# Reading a nanobody interface on a DUF2845 protein

A tyrosine on a β-strand marks this site on the target, a DUF2845 domain-containing protein from Pseudoxanthomonas. The binder is a nanobody (VHH).

Target sequence: MRAAIFCFFLLLSAPALADTYAFGNRLVVSGDGAGKVMEVAGKPDRIVNLENEQGAVYGERWDYYLGGKTVSIYLIDGIVKQITEAR

Starting binder: EVQLVESGGGLVQPGGSLRLSCAASGRTDDVNLMGWYRQAPGKGRELVAGIRVGDDRTGYADSVKGRFTISRDNAKNTLYLQMNSLRPEDTAVYYCAFSLREGNMLSERYFDYWGQGTLVTVSS

Predicted starting complex, target first:
Amino acid sequence: MRAAIFCFFLLLSAPALADTYAFGNRLVVSGDGAGKVMEVAGKPDRIVNLENEQGAVYGERWDYYLGGKTVSIYLIDGIVKQITEAR
Amino acid sequence: EVQLVESGGGLVQPGGSLRLSCAASGRTDDVNLMGWYRQAPGKGRELVAGIRVGDDRTGYADSVKGRFTISRDNAKNTLYLQMNSLRPEDTAVYYCAFSLREGNMLSERYFDYWGQGTLVTVSS
Repeated sequence: MRAAIFCFFLLLSAPALADTYAFGNRLVVSGDGAGKVMEVAGKPDRIVNLENEQGAVYGERWDYYLGGKTVSIYLIDGIVKQITEAR
Repeated sequence: EVQLVESGGGLVQPGGSLRLSCAASGRTDDVNLMGWYRQAPGKGRELVAGIRVGDDRTGYADSVKGRFTISRDNAKNTLYLQMNSLRPEDTAVYYCAFSLREGNMLSERYFDYWGQGTLVTVSS
């Protein structure tokens, strides 16, 4: 299965995990820009810089505190790459 | 175990409407999220709409908001997708899926049960 998928589906694109989260009746999806996130989810409660080993900022994590949960949106170059929901 | 069966797909002209149904059988007591996904030829599977059991809060992909409505029948364990103002870009296999996970994550990997899909073709 994997060998056949790997060899045959190189032309179909690799499956990236696409995260989708509902803020009210609107969605934030991997690939959304920061402006869309601001429009849909509003101002984050906390912004944490993502830093490389040299201390250079390469992205941001936007945290939203929602009724005992923390929703974190990871933005690289202003583009959503990952969304997590934790208690 | 939950089994899901989609129905209502077919061929429709642009601007037309279809209503998809997803009948669930088995034990659904622990289902917390329900959703419709679609996969067009040569593309990945994407969320169309989701609904949270408990409060019926809904969420829609931007490409379908205002045209599609997700709903459920509480008594029948049936999920619906009303699709209006259909466009050729809506052509896809549509899947219903149920998740046991609480919260608002509608990421595909969190869905536990899937139907077999029903084809919707929008063409003149």

All structures and outcomes here are computed predictions about the interface, not measurements. Numbering runs sequentially along each chain, not by an antibody scheme.

The binder's CDR3 lies along the target's D19, T20, Y21 and A22, while CDR2 and the framework meet its G24 to L27 and K36. Every replacement is in the binder, and each variant is compared with the reference, the best design so far.

## CDR3 and the fringe of CDR2

Problem: In CDR3, G103 grazes the target's K69 and E85, while R109 rests on target L17 and forms a salt bridge with D19. After G103->R/R109->S, does predicted binding go down?

Solution: Yes, steeply, and no reliable binding pose emerges. Serine cannot keep the salt bridge, and arginine may crowd the glycine's spot, but their effects cannot be separated.

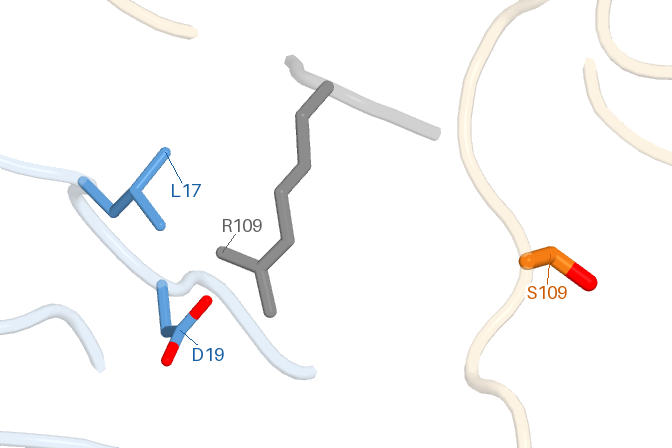
R109->S, laid onto the reference pose near target L17 and D19, with the old side chain gray, the new one orange and the target's residues blue. In every panel, a dashed line is a polar contact in that particular model; the text goes by what most predictions agree on, which may be fewer bonds.

Problem: T58 in CDR2 brushes target G24 and N25. S107 in CDR3 nestles against target D19, hydrogen bonding to it and to the T20 backbone. How would predicted affinity compare with T58->H/S107->Y?

Solution: It is much lower, with no dependable pose. Tyrosine probably cannot reproduce serine's short-range bonds, though the histidine may contribute.

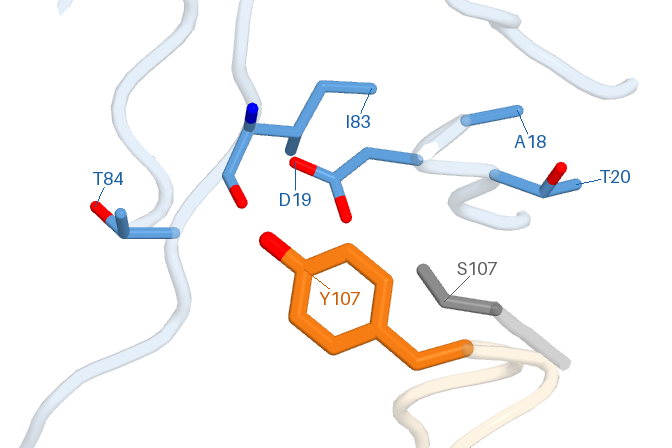
S107->Y, overlaid on the reference pose beside target D19 and T20.

Problem: N104 in CDR3 lies against target Y21 and A22, pairs backbones with A22 and makes a backbone hydrogen bond to E85. Could N104->G boost predicted binding?

Solution: No, it likely reduces binding greatly, and the pose becomes uncertain. Glycine offers no side chain to pack and may leave the loop too flexible to pair.

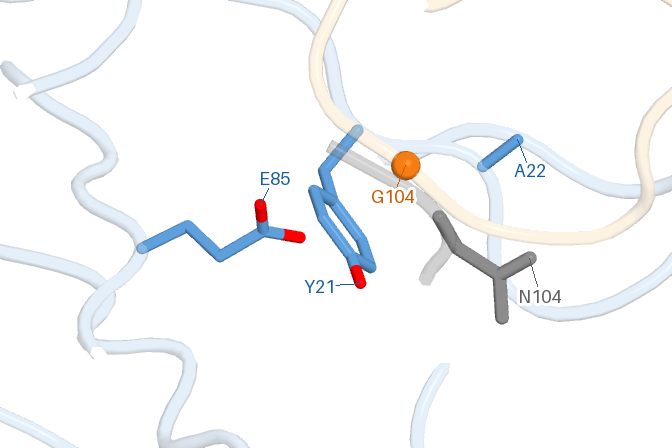
N104->G near target Y21, A22 and E85.

Problem: Could T58->Q, at the binder's light contact with target G24 and N25, cost some predicted grip?

Solution: No, the modelled grip stays about as before. Glutamine skims the same residues, so its extra length apparently finds no partner.

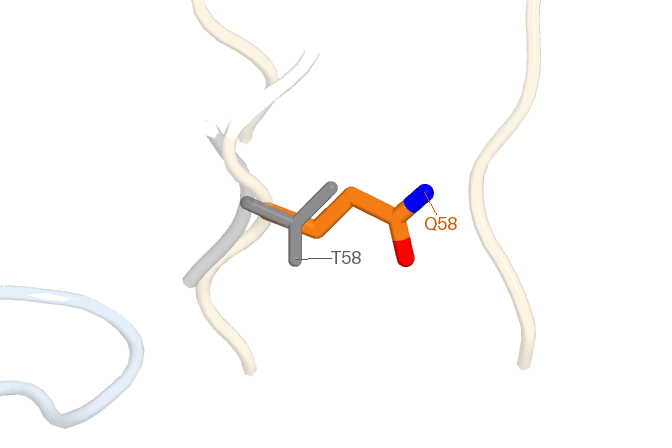
T58->Q, with no target residue close enough to draw.

## Around the target's T20

Problem: L106 in CDR3 packs against target T20 and shares a backbone hydrogen bond with it, while binder T58 sits at the fringe. Is T58->S/L106->I predicted to outperform the reference?

Solution: No, it underperforms badly and yields no trustworthy pose. Isoleucine branches next to the backbone and may fit poorly against T20, although the serine cannot be cleared of blame.

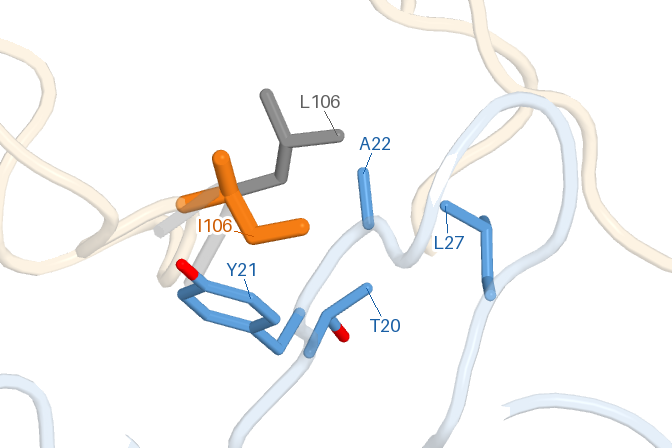
L106->I, overlaid on the reference pose near target T20, A22 and L27.

Problem: After L106->Y alone, at that same contact with target T20, does predicted binding fall?

Solution: Yes, sharply, with no settled pose. The ring's size or its polar hydroxyl could be responsible; this variant cannot say which.

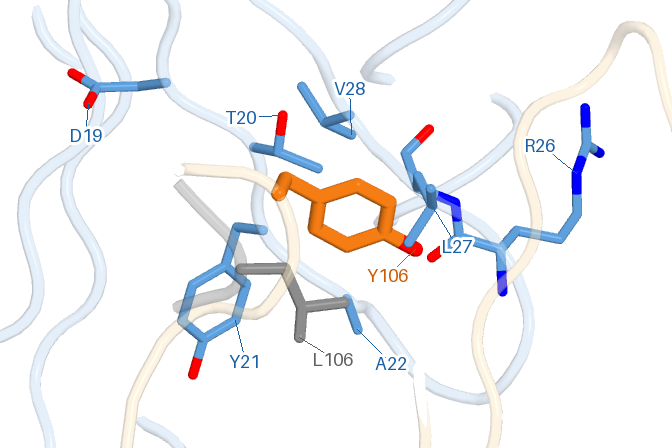
L106->Y, overlaid on the reference pose near target T20, A22 and L27.

Problem: R57 in CDR2 leans on target G24, and M105 in CDR3 lies across target Y21, I83 and E85. Imagine R57->H/M105->W. How would predicted affinity compare?

Solution: It is far lower, and no convincing complex forms. Rigid tryptophan may not fit where flexible methionine does, but the change at 57 could also matter.

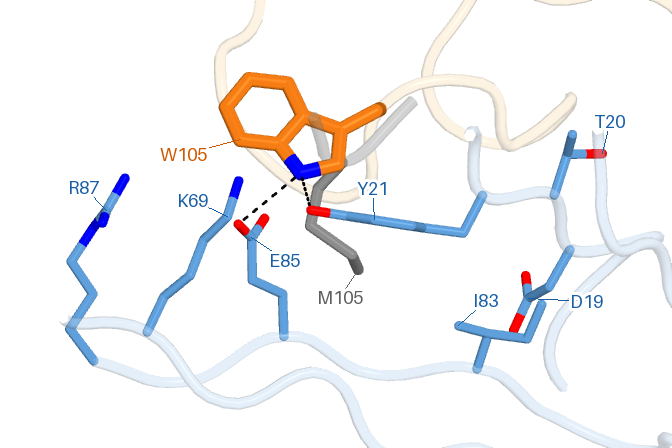
M105->W among target Y21, I83 and E85.

Problem: Could S107->F, replacing the binder's hydroxyl beside target D19 and T20, boost predicted binding?

Solution: No, it likely weakens binding severely, leaving no reliable pose. A bulky nonpolar ring cannot donate serine's hydrogen bonds and presumably crowds the aspartate.

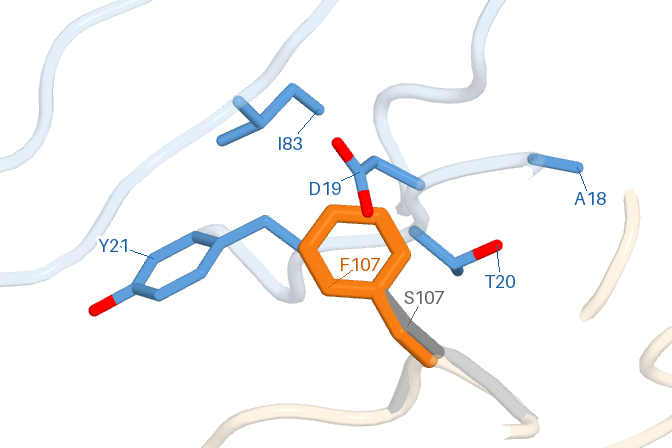
S107->F, overlaid on the reference pose beside target D19 and T20.

Problem: Could L106->K, in place of the leucine on target T20, cost the binder predicted grip?

Solution: Yes, the modelled grip loosens greatly and the pose is unresolved. A charged tip probably suits this largely nonpolar patch poorly.

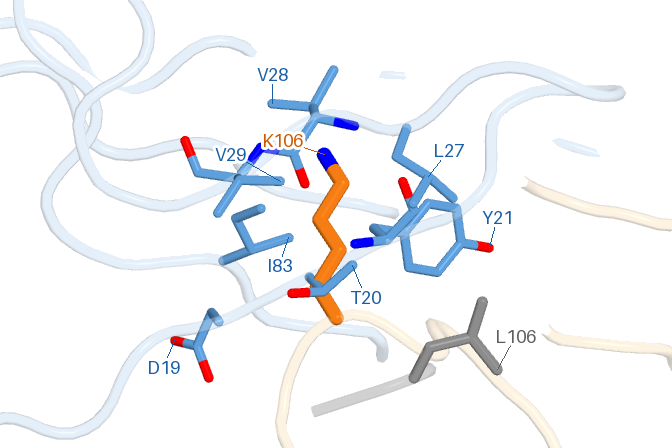
L106->K, overlaid on the reference pose near target T20, L27 and V28.

Problem: Is L106->F, again at the contact with target T20, predicted to outperform the reference?

Solution: Yes, it outperforms and becomes the reference. Phenylalanine keeps the backbone bond and covers target A22 as well as T20. Binder L47 now reaches target T20, binder Y60 pairs backbones with target N25, and binder D62 bridges to target R26, while binder R57 leaves G24. A flat nonpolar ring seems to seat the binder better, which points to the hydroxyl as tyrosine's problem.

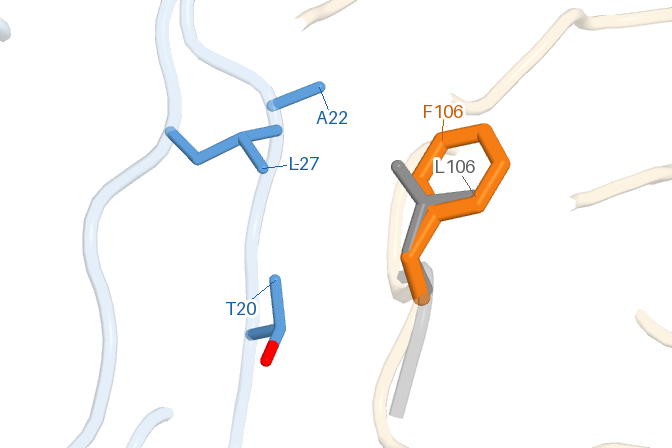
L106->F with target T20, A22 and L27.

Problem: Binder S107 retains its bonds to target D19 and T20 and now also pairs backbones with T20. After S107->T, does predicted binding drop?

Solution: No, it stays level, so serine remains. Threonine keeps all these bonds, and binder M105 gains contact with target D19. A small hydroxyl side chain appears to be what counts.

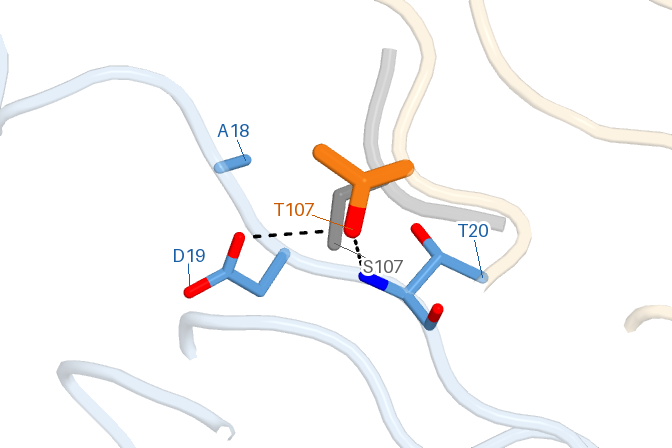
S107->T beside target A18, D19 and T20.

## The flanks of the site

Problem: T28 in CDR1 has no lasting target contact, and binder T58 only skims target G24 and N25. How would predicted affinity compare with T28->I/T58->A?

Solution: It is higher, and both replacements are carried forward. The contacts are unchanged and do not explain the gain, so neither replacement can take the credit.

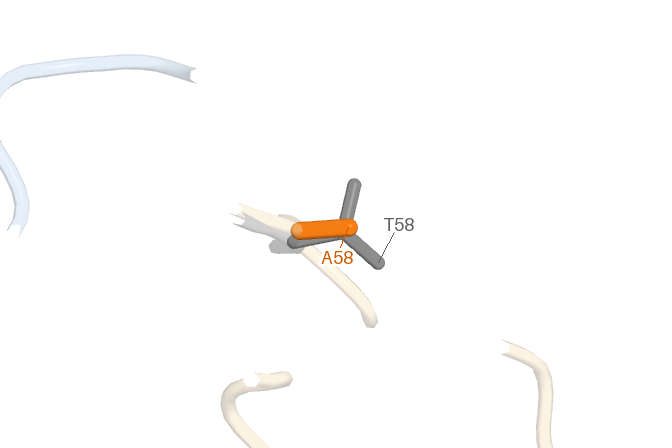
T58->A, with no target residue near enough to show.

Problem: Binder M105 spans target Y21, I83 and E85. Could M105->K boost predicted binding?

Solution: No, it likely reduces binding greatly. Lysine keeps Y21 and hydrogen bonds to the I83 backbone, but stops packing against I83 and E85. It may pay to bury a charge without gaining a salt bridge.

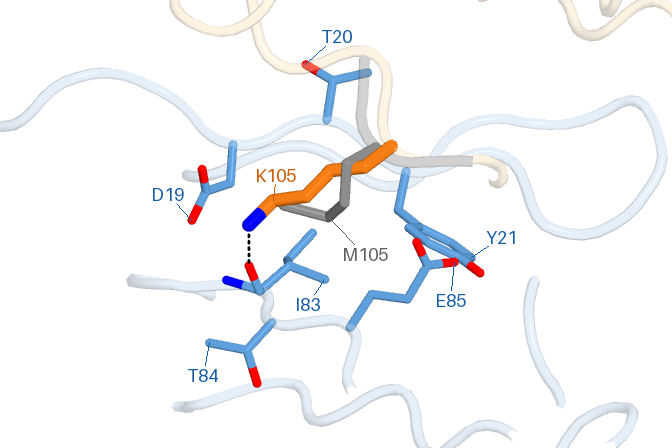
M105->K near target Y21, I83 and E85.

Problem: E108 in CDR3 hardly reaches target A18. Could E108->P cost predicted grip?

Solution: No, the modelled grip holds level, and the reference stands. Proline rests on target L17. Binder N104 adds contacts with target Y21 and A22, and binder M105 with T84, while binder K65 stops packing against target R26. These shifts bring no clear net benefit.

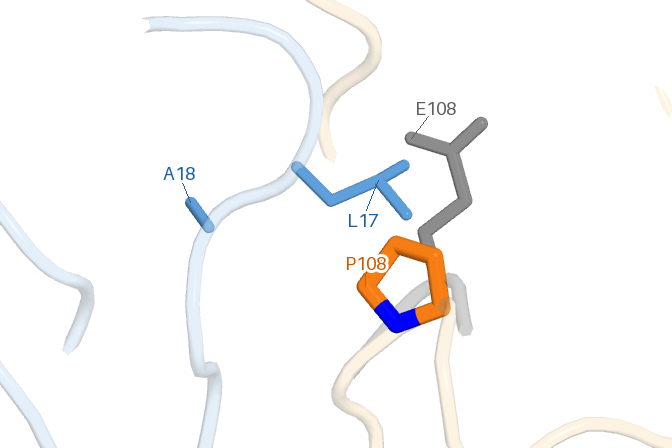
E108->P near target L17 and A18.

Problem: G59 in CDR2 hovers over target G24, N25, R26 and L27, scarcely touching them. Is G59->P predicted to outperform the reference?

Solution: Yes, and it becomes the new reference. Proline packs against target A22, N25 and L27. Binder R57 returns to target G24, A58 makes a backbone hydrogen bond to target N25, and N104 packs against target A22 but loses its bond to E85. Binder K65 no longer packs against target R26, and binder R52 moves away from the like-charged target K69. The ring plausibly fills a gap while stiffening the loop.

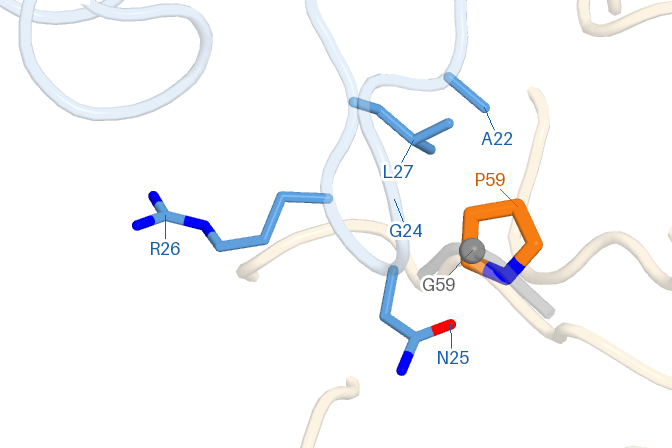
G59->P with target A22, N25 and L27.

## From the target's D19 to E85

Problem: Binder S107 hydrogen bonds to the acidic target D19 and the T20 backbone. After S107->K, does predicted binding go down?

Solution: Yes, a long way. Lysine forms a salt bridge with D19, but the bonds to T20 vanish, as does binder R109's bridge to D19. The new charge seems merely to displace an existing partner while sacrificing the backbone pairing.

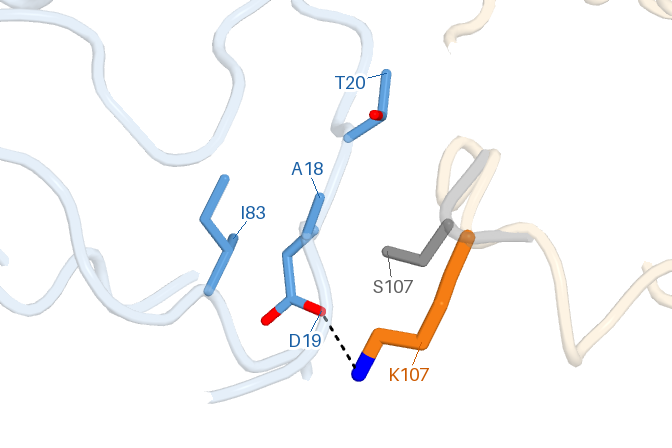
S107->K near target D19 and T20.

Problem: Binder A58 makes a backbone bond to target N25, and binder N104 lies on target Y21 and A22, pairing with the latter. How would predicted affinity compare with A58->Q/N104->I?

Solution: It is much lower, although those contacts persist and binder K65 moves away from the like-charged target R26. The contacts do not explain the loss. Glutamine at 58 was tolerated earlier, which casts suspicion on isoleucine without proving it responsible.

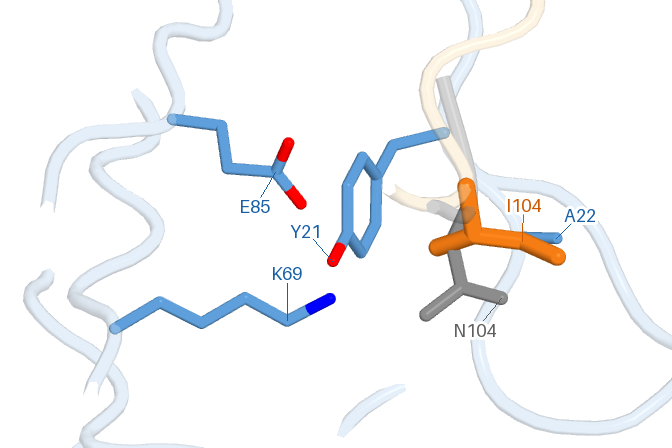
N104->I near target Y21, A22 and E85.

Problem: Binder M105 now rests on target Y21, I83 and T84. Could M105->R boost predicted binding?

Solution: No, binding likely stays level, and methionine is kept. Arginine packs against target Y21 and E85 and forms a salt bridge with E85. That pairing, which lysine lacked, may offset the lost contact with I83 and T84.

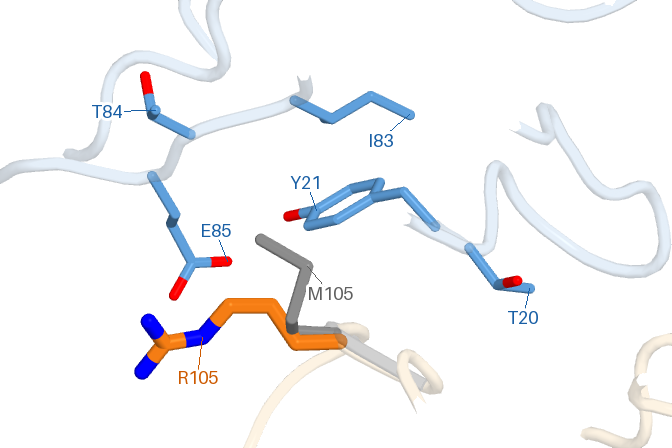
M105->R with target Y21, I83, T84 and E85.

## What this target wants

The best design carries T28->I/T58->A/G59->P/L106->F. It is predicted to bind far better than the start, with a confidently modelled interface.

Final binder: EVQLVESGGGLVQPGGSLRLSCAASGRIDDVNLMGWYRQAPGKGRELVAGIRVGDDRAPYADSVKGRFTISRDNAKNTLYLQMNSLRPEDTAVYYCAFSLREGNMFSERYFDYWGQGTLVTVSS

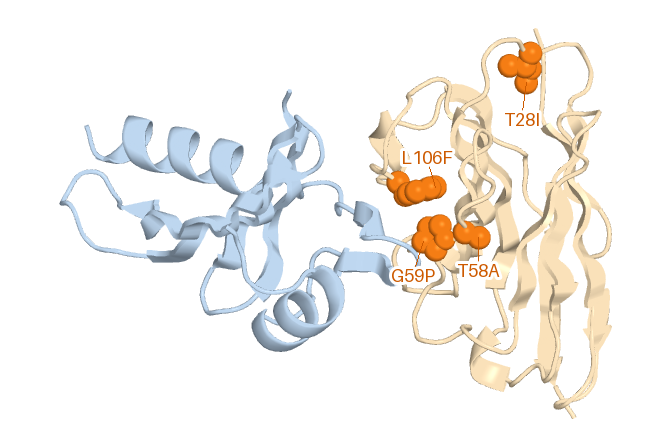
The final complex, with the target pale blue, the binder pale orange and side chains that differ from the start as orange spheres.

The predictions favor a CDR3 that pairs backbones with target T20 and A22. Along it, they favor asparagine at binder 104, methionine or arginine at 105 over target Y21, and phenylalanine at 106 over target T20 and A22. Position 107 suits serine or threonine, bonding to target D19 and T20, while binder R109 supplies the salt bridge to D19.

Alongside, they favor proline at binder 59 against target A22, N25 and L27. The best design also pairs binder Y60 with the target's N25 backbone and binder D62 with target R26 and K36. Binder positions 58 and 108 appear more forgiving.

The predictions argue against glycine at 104, lysine at 105, 106 or 107, tyrosine at 106 and aromatic bulk at 107. An added salt bridge does not appear to be worth losing the backbone pairing.